# Mutation trials on an antibody Fv against bacterial glutaredoxin

The target is a bacterial glutaredoxin: MKDNYIYCSDTCPFCQRAYQLLEKRGVSFKKRHVKTQNDWDEVAEKTNRNTVPQIFINGTHIGGFDDLVAADQSGKLSKILNG

Starting Fv, numbered sequentially along each chain (heavy H:, light L:): VH: EVQLVQSGAEVKKPGASVKVSCKASGYTITSYGIYWVRQAPGQGLEWIGEIIAVIDSLNFNEKFKSRATLTVDTSTSTAYLELSSLRSEDTAVYYCARESENDYWGQGTLVTVSS VL: DIQMTQSPSSLSASVGDRVTITCKASQNIDIWLAWFQQKPGKAPKGLIRSQYGLQSGVPSRFSGSGSGTDFTLTISSLQPEDFATYYCQQYSWNTITFGQGTKVEIK

Here is the predicted structure of the unmutated complex.
């Protein structure tokens, strides 16, 4: 099952911006809070990255907030959402 | 290459307004937050506010919130800071900056407020 | 509001010295701290932004550490071009606050 979710933390400013962009586009998503080393290991396994946010849309790893903005502006995000 | 180029120096009287421009090149201006900082002579850096156009986000230092207006004109790739009701204490160099993994700064705009 | 307090306000050191500058936040900002360098008459230059580490083109002698409220910028071997004022910046949540700055002078 393909879900929209964000690896995130409560204090991360770029995470807040990612939420706002997805909400503005009418995209629902789940927050996966990254708190423990096991959470960070999961982020590394799924993304090969050690940063938050890490955004997944319909099973596709978009990247961080800058990657989300790029995908939104290029039309790639719309394609992933509708595909 | 990413560049932020600001408008030239301004001399204003107390009570006037000033509008500083920040033209972005090398990227799409709406993609990143633009924040504004000022530096009075011999003083440190003071944040004024930030605009993130892609999400319609505006955030201000409470000190400036009633007098500062931040806008972005996407057709000219230019961000603006307007500061009203100027006082002599507003004399400073005003900078725009792009908030991202690597920071980019405009060259600064001297605004002098004197009677 | 989150206040950032740097220490010292200024320091003098010799080329080759290890220099540390501290920055204290008035409340927990997690890791969301950045460091900037400014030379007279120039715009600030980004050095470090928390989880991203060193910004592009910044020499490896610069490093940042800390989390919560206590943060440190270290210059492992001071060079003549490091003669500048250094600022910390918190960017937790929806505000930005700078420390008051630390002027580094070379003896």
């Amino acid at each position: 099952m393909k879900d929209n979710y964000i690896y995130c933390s409560d204090t991360c400013p770029f995470c807040q911006r990612a939420y706002q962009l997805l909400e503005k586009r009418g995209v629902s998503f789940k927050k996966r809070h990254v708190k423990t080393q096991n959470d960070w290991d999961e982020v590394a396994e799924k993304t090969n990255r050690n940063t938050v946010p890490q955004i997944f849309i319909n099973g596709t790893h978009i990247g961080g907030f800058d990657d989300l903005v790029a995908a939104d502006q290029s039309g790639k995000l719309s394609k992933i959402l509708n595909g | 290459e990413v560049q932020l180029v600001q408008s030239g120096a301004e001399v204003k009287k107390p009570g006037a307004s000033v509008k500083v421009s920040c033209k972005a090149s090398g990227y799409t201006i709406t993609s990143y937050g633009i924040y504004w900082v000022r530096q009075a002579p011999g003083q440190g850096l003071e944040w004024i506010g930030e605009i993130i156009a892609v999400i319609d986000s505006l955030n201000f230092n409470e000190k400036f919130k009633s007098r500062a207006t931040l806008t972005v004109d996407t057709s000219t790739s230019t961000a603006y800071l307007e500061l009203s009701s100027l006082r002599s204490e507003d004399t400073a160099v005003y900078y725009c900056a792009r908030e991202s993994e690597n920071d980019y700064w405009g060259q600064g705009t001297l605004v002098t407020v004197s009677s | 509001d989150i206040q950032m307090t740097q220490s010292p306000s200024s320091l003098s050191a010799s080329v080759g010295d290890r220099v540390t500058i501290t920055c204290k936040a008035s409340q927990n900002i997690d890791i969301w701290l950045a460091w900037f360098q400014q030379k007279p008459g120039k715009a600030p230059k980004g050095l470090i932004r928390s989880q991203y580490g060193l910004q592009s083109g910044v020499p490896s002698r610069f490093s940042g550490s800390g989390s919560g409220t206590d943060f440190t910028l270290t210059i492992s071997s001071l060079q003549p071009e490091d003669f500048a004022t250094y600022y910390c910046q918190q960017y937790s949540w929806n505000t930005i606050t700078f420390g008051q700055g630390t002027k580094v002078e070379i003896k």

All structures and binding changes described here are computational predictions, not experimental observations.

## Trial 1: H:asparagine 102 to aspartate

H:Asn102, in CDR-H3, has no stable contact with the target. Computed binding is essentially unchanged by the mutation, and the starting design remains the current lead. The aspartate also finds no partner, which probably explains why its charge matters little.

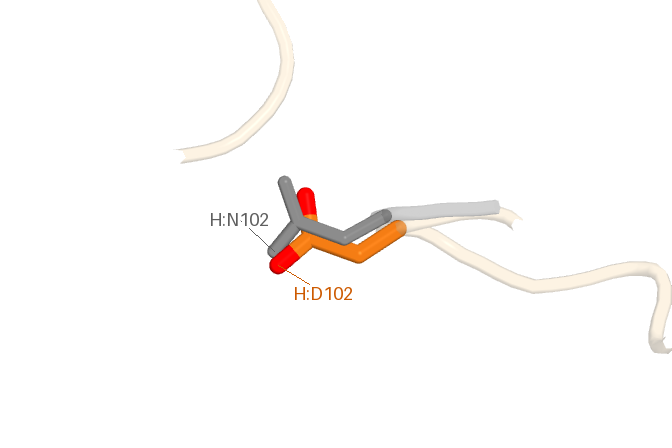
H:asparagine 102 to aspartate, old side chain gray and new orange, with no target residue (blue in other close-ups) near enough to draw. Here and below, any dashes link polar atoms that lie close in one sampled model; the discussion ignores those that don't recur across predictions.

## Trial 2: H:serine 100 to proline

H:Ser100 in CDR-H3 grazes target Asp66. The calculation has no clear preference, so serine stays. Proline makes no lasting contact, while L:Tyr91 gains packing against target Phe14 and H:Val54 loses its backbone hydrogen bond to target Lys24. These shifts may cancel.

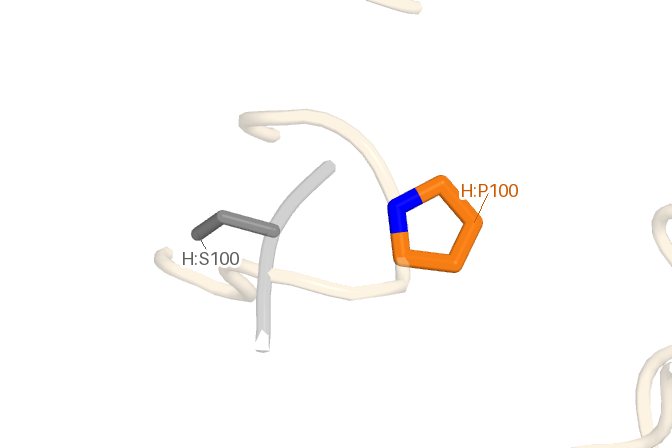
H:serine 100 to proline, with the old binder overlaid on the new pose and no target residue near enough to draw.

## Trial 3: L:serine 92 to valine

L:Ser92 in CDR-L3 does not steadily engage the target. Valine is favored by the calculation and enters the current lead. It rests against target Thr11, suggesting that a small hydrophobic group covers surface that serine leaves unused.

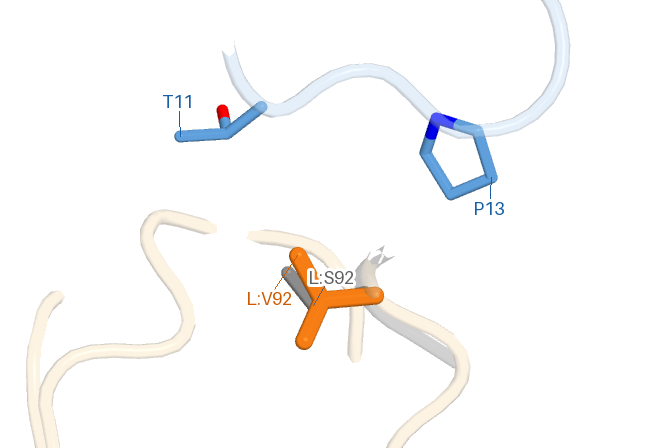
L:serine 92 to valine, beside target Thr11 and Pro13.

## Trial 4: H:serine 31 to histidine, H:valine 54 to tyrosine

H:Ser31 (CDR-H1) hydrogen-bonds to target Gln73, and the H:Val54 backbone (CDR-H2) to target Lys24. Computed binding goes down. Histidine keeps the Gln73 bond, and tyrosine bonds to target Asp72 and the Gln73 backbone. However, the Lys24 bond disappears, and L:Gln51 releases target Thr51 and Val52. The added bulk may shift the binder, disturbing distant contacts.

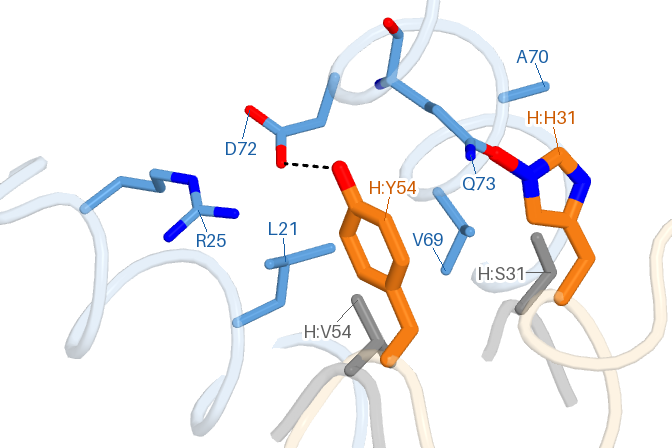
H:serine 31 to histidine and H:valine 54 to tyrosine, near target Leu21, Val69, Asp72 and Gln73.

## Trial 5: H:isoleucine 55 to valine, H:glutamate 101 to isoleucine

H:Ile55 (CDR-H2) lies against target Arg17, Gln20 and Leu21, while H:Glu101 (CDR-H3) sits near the similarly charged target Asp66. This variant is expected to be a weaker binder. H:Ile101 replaces the charge conflict with packing, but the shorter H:Val55 no longer reaches Arg17. That loss, or covering a carboxylate with a nonpolar group, could be responsible.

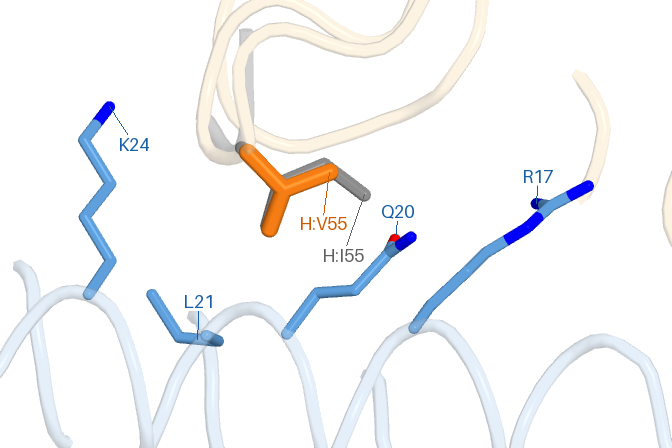
H:isoleucine 55 to valine, with target Arg17, Gln20, Leu21 and Lys24.

## Trial 6: L:glutamine 51 to aspartate

L:Gln51 in CDR-L2 contacts target Thr51 and hydrogen-bonds to the target Val52 backbone. The calculation disfavors aspartate. It only brushes these residues and target Phe14, probably because it is shorter and lacks glutamine's amide donor.

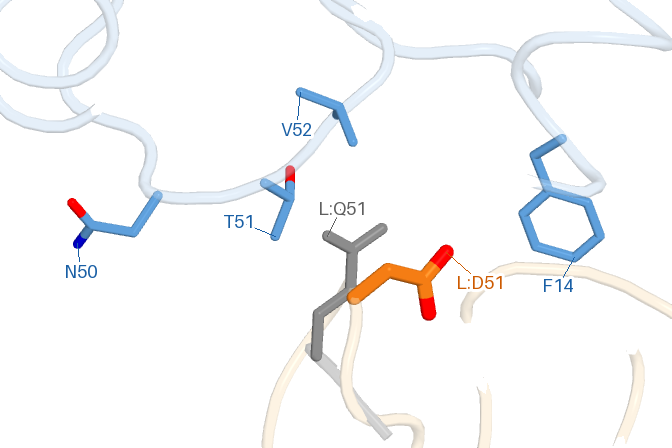
L:glutamine 51 to aspartate, with target Phe14, Asn50, Thr51 and Val52.

## Trial 7: L:valine 92 to lysine

L:Val92 sits against target Thr11. With lysine, computed binding falls. The Thr11 contact persists, so contacts alone do not explain this; a flexible, charged chain may suit the spot less than compact valine.

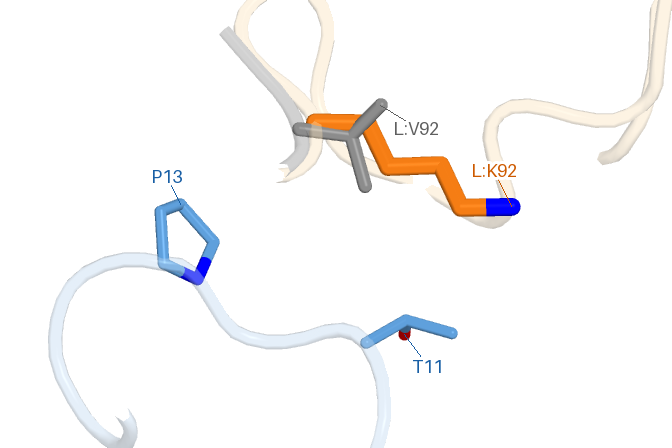
L:valine 92 to lysine, beside target Thr11 and Pro13.

## Trial 8: H:threonine 30 to glutamine, H:aspartate 56 to glutamate, L:tryptophan 32 to tyrosine, L:tyrosine 52 to phenylalanine

H:Thr30 hydrogen-bonds to target Gln73, H:Asp56 pairs with target Lys24, and L:Tyr52 touches target Phe14 and Thr51. L:Trp32 (CDR-L1) covers target Thr11, Cys12, Pro13 and Val52, bonding to both the side chain and backbone of Thr11.

The combination is disfavored by the calculation. H:Glu56 and L:Phe52 preserve their predecessors' contacts, but H:Gln30 loses its bond and L:Tyr32 exchanges the Thr11 bonds for bonding to target Ser9. These losses plausibly contribute, although no mutation is isolated.

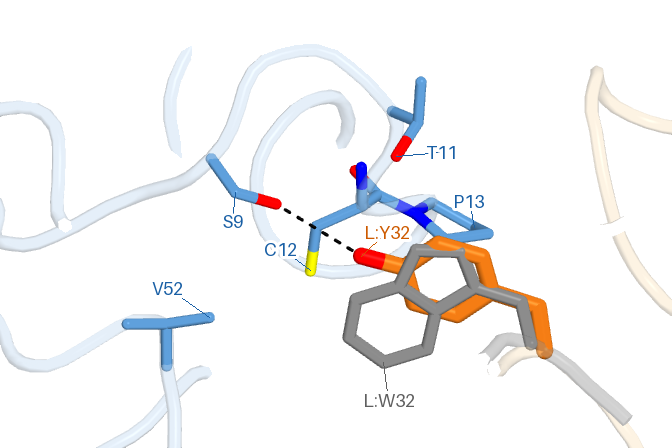
L:tryptophan 32 to tyrosine, with target Ser9, Thr11, Cys12, Pro13 and Val52.

## Trial 9: H:serine 31 to tryptophan, L:tryptophan 32 to leucine

H:Ser31 bonds to target Gln73, and L:Trp32 grips the target's Thr11 loop. Computed binding drops sharply. The variant cannot be placed reliably, so its contacts are unknown. Crowding from the new tryptophan and loss of the old one are both possible causes.

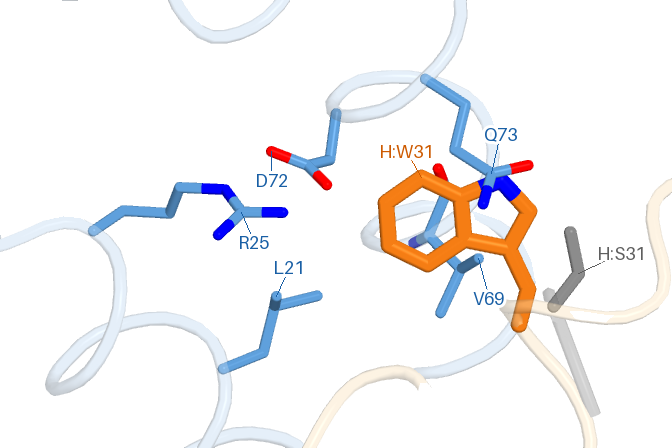
H:serine 31 to tryptophan, overlaid on the earlier design's pose near target Leu21, Val69, Asp72 and Gln73.

## Trial 10: H:serine 100 to phenylalanine, L:tryptophan 32 to phenylalanine

H:Ser100 skims target Phe14 and Asp66, while L:Trp32 bonds to target Thr11. A weaker binder is expected. H:Phe100 now packs against Phe14 and Asp66, but L:Phe32, lacking the indole NH, keeps most of the loop packing without the hydrogen bonds. The added contact apparently cannot compensate.

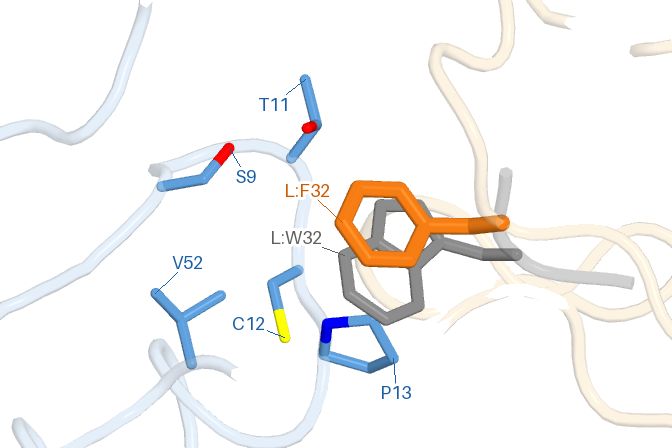
L:tryptophan 32 to phenylalanine, with target Thr11, Cys12, Pro13 and Val52.

## Trial 11: H:glutamate 101 to arginine

H:Glu101 holds a negative charge near target Asp66. Reversing it leaves computed binding about level, and glutamate is retained. Arginine forms no salt bridge, and L:Tyr52 loses its packing, perhaps offsetting any relief from repulsion.

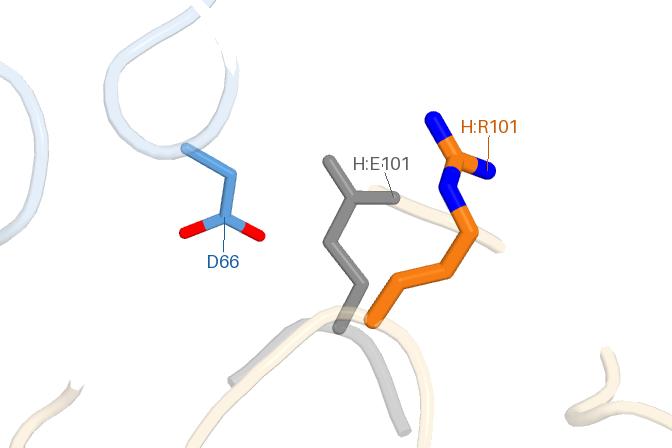
H:glutamate 101 to arginine, near target Asp66.

## Trial 12: H:tyrosine 32 to phenylalanine, L:tryptophan 32 to phenylalanine, L:tyrosine 52 to phenylalanine, L:tyrosine 91 to leucine

On the target, H:Tyr32 meets Asp66, L:Trp32 the Thr11 loop, L:Tyr52 Phe14 and Thr51, and L:Tyr91 Pro13. The calculation disfavors this set. Packing largely survives, and H:Phe32 extends to target Phe65 and Val69. The tryptophan's hydrogen bonds vanish again, a likely contributor among the combined changes.

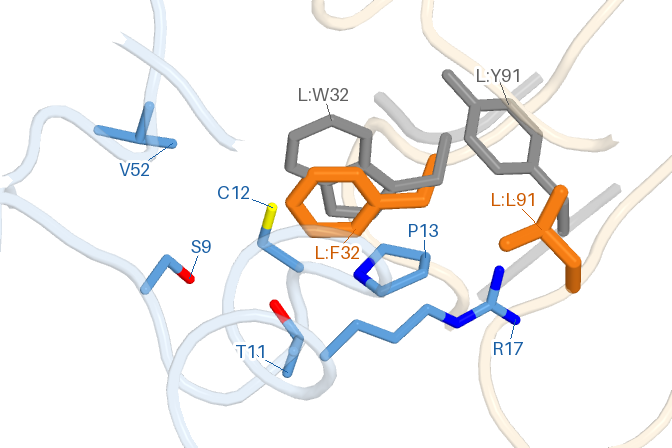
L:tryptophan 32 to phenylalanine and L:tyrosine 91 to leucine, near target Thr11, Cys12, Pro13 and Arg17.

## Trial 13: H:alanine 53 to glutamate, L:glutamine 51 to aspartate, L:valine 92 to phenylalanine, L:threonine 95 to valine

H:Ala53 grazes target Lys24, L:Gln51 holds target Thr51 and Val52, L:Val92 touches target Thr11, and L:Thr95 has no regular partner. Together, the mutations lower computed binding. H:Glu53 and L:Val95 make no stable contact, L:Phe92 stays on Thr11, and L:Asp51 moves to target Phe14. The Val52 backbone bond is lost, possibly with too little in return.

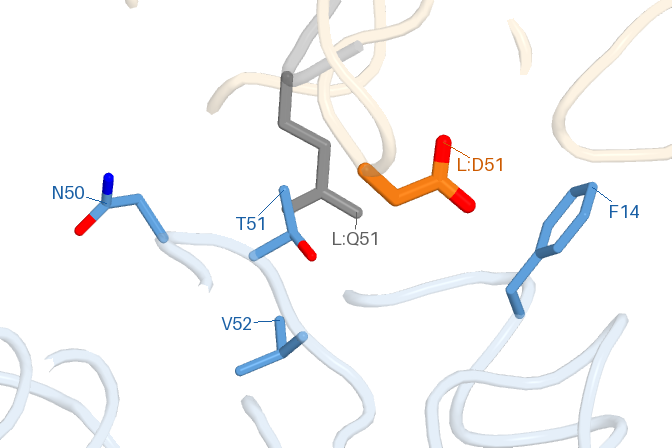
L:glutamine 51 to aspartate, among target Phe14, Asn50, Thr51 and Val52.

## Trial 14: H:threonine 28 to asparagine, H:tyrosine 32 to lysine, L:glutamine 51 to aspartate, L:isoleucine 96 to lysine

In CDR-H1, H:Thr28 just reaches target Gln73 and H:Tyr32 rests on target Asp66. L:Gln51 bonds to the target Val52 backbone, while L:Ile96 (CDR-L3) has no stable contact.

Computed binding goes up, and all four mutations join the current lead. H:Lys32 forms a salt bridge with Asp66, H:Asn28 bonds to Gln73 as H:Ser31 lets go, and L:Trp32, L:Arg49 and L:Tyr91 replace L:Tyr52 against target Phe14. These gains may outweigh the bond lost by L:Asp51 and the placement of L:Lys96 near the positive target Arg17, but no single mutation can be credited.

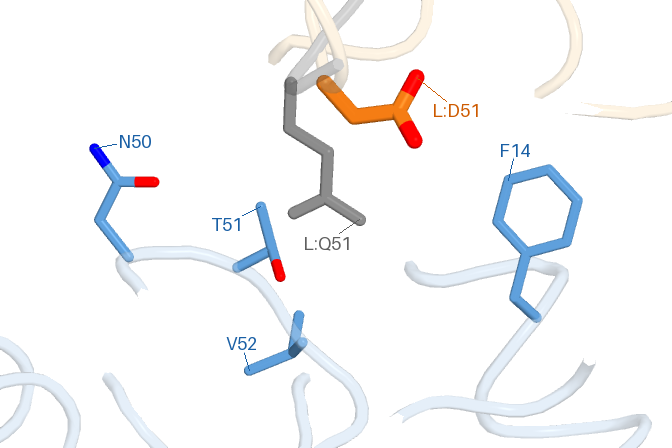
L:glutamine 51 to aspartate, near target Phe14, Asn50, Thr51 and Val52.

## Trial 15: H:valine 54 to phenylalanine, L:aspartate 30 to valine

H:Val54 touches target Val69 and bonds through its backbone to target Lys24; L:Asp30 (CDR-L1) hydrogen-bonds to target Thr11. The variant is expected to be a much weaker binder. No dependable arrangement of the complex emerges, so explanations are tentative: phenylalanine may crowd the target helices, and valine cannot reproduce aspartate's side-chain bonding.

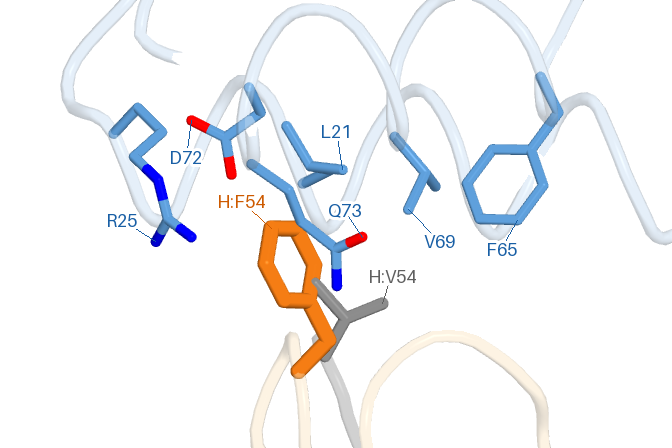
H:valine 54 to phenylalanine, with target Leu21, Phe65, Val69 and Asp72.

## Trial 16: H:glycine 33 to alanine, L:tyrosine 52 to serine

Neither H:Gly33 (CDR-H1) nor L:Tyr52 (CDR-L2) consistently touches the target in the current lead. The pair is favored by the calculation and carried forward. Alanine only brushes target Arg17, serine stays unengaged, and L:Arg49 loses its packing against target Phe14. The contacts do not explain the gain, though alanine might stiffen its loop.

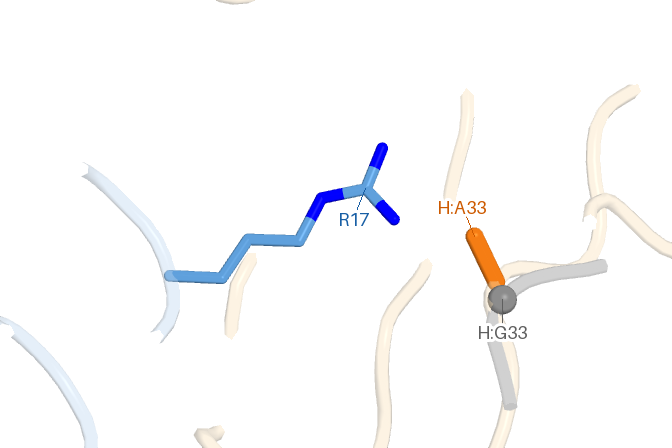
H:glycine 33 to alanine, near target Arg17.

## Trial 17: H:isoleucine 52 to aspartate

H:Ile52 in CDR-H2 lies against target Arg17. This single mutation sends computed binding steeply down. Aspartate makes only glancing contact with target Arg17 and Phe65 and forms no salt bridge. Since Arg17 already pairs with H:Glu50 and H:Glu99, this position probably needs nonpolar packing more than another acid.

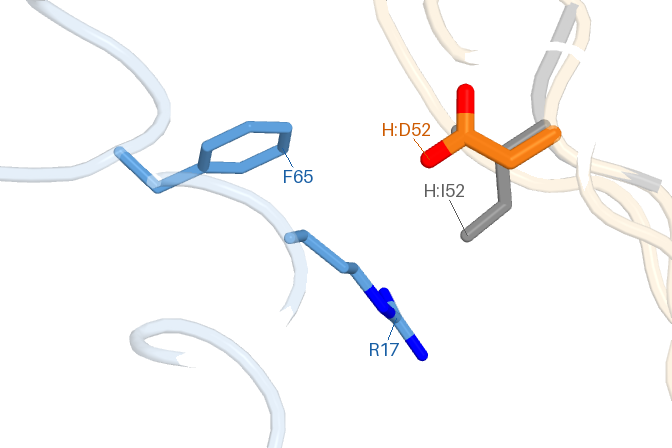
H:isoleucine 52 to aspartate, with target Arg17 and Phe65.

## Trial 18: H:lysine 32 to arginine, L:aspartate 30 to glycine, L:arginine 49 to histidine, L:tyrosine 91 to tryptophan

H:Lys32 pairs with target Asp66, and L:Asp30 bonds to target Thr11. L:Tyr91 rests on target Phe14, which framework residue L:Arg49 grazes. The calculation strongly disfavors the combination. H:Arg32 keeps the salt bridge and L:Trp91 adds packing against target Pro13, but L:His49 is unengaged and L:Gly30 loses the Thr11 bond. H:Glu50 also loses its bridge to target Arg17, and H:Asn28 its bond to target Gln73, suggesting widespread disruption.

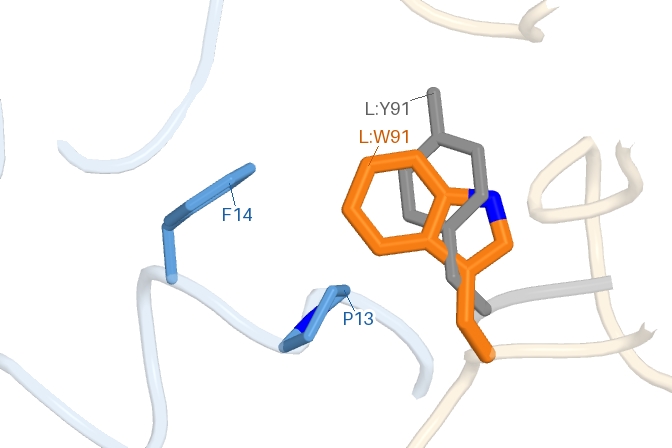
L:tyrosine 91 to tryptophan, with target Pro13 and Phe14.

## The final design and what the predictions favor

The best design, from trial 16, is: VH: EVQLVQSGAEVKKPGASVKVSCKASGYNITSKAIYWVRQAPGQGLEWIGEIIAVIDSLNFNEKFKSRATLTVDTSTSTAYLELSSLRSEDTAVYYCARESENDYWGQGTLVTVSS VL: DIQMTQSPSSLSASVGDRVTITCKASQNIDIWLAWFQQKPGKAPKGLIRSDSGLQSGVPSRFSGSGSGTDFTLTISSLQPEDFATYYCQQYVWNTKTFGQGTKVEIK

It combines the mutations of trials 3, 14 and 16 and is expected to be a much stronger binder than the starting Fv. Confidence in its modelled interface is moderate.

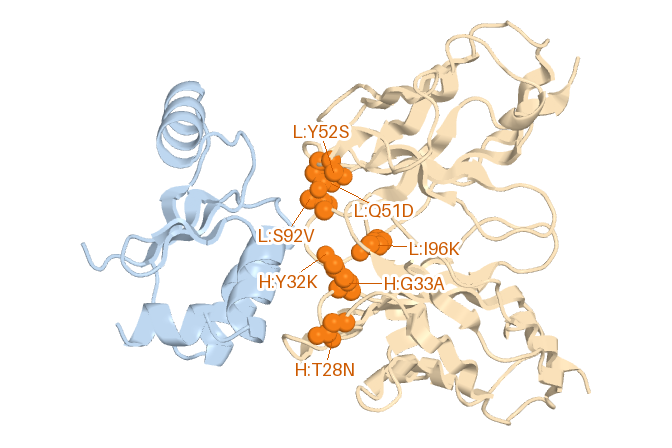
The final complex, with the target pale blue, the binder pale orange and side chains differing from the start as orange spheres.

Around target Thr11 to Phe14, the predictions favor packing combined with hydrogen bonds: an indole at L:Trp32, a polar acceptor at L:Asp30 and a compact hydrophobe at L:Val92, supported by aromatic L:Tyr91 and L:Trp93.

Along the target helices, the favored design matches charges and covers nonpolar surface. H:Glu50 and H:Glu99 pair with target Arg17, H:Asp56 with target Lys24, and H:Lys32 with target Asp66. Aliphatic H:Ile52, H:Val54 and H:Ile55 supply packing, while small, polar H:Asn28 and H:Thr30 bond to target Gln73.

Single mutations argue against aspartate in place of H:Ile52 and lysine in place of L:Val92. L:Asp51 is also disfavored alone, despite its presence in the final design. Less directly, the combined trials argue against replacing L:Trp32 or L:Asp30, or enlarging H:Val54 to an aromatic residue. Overall, the predictions favor adding contacts while preserving the hydrogen bonds to target Thr11 and the packing around target Arg17.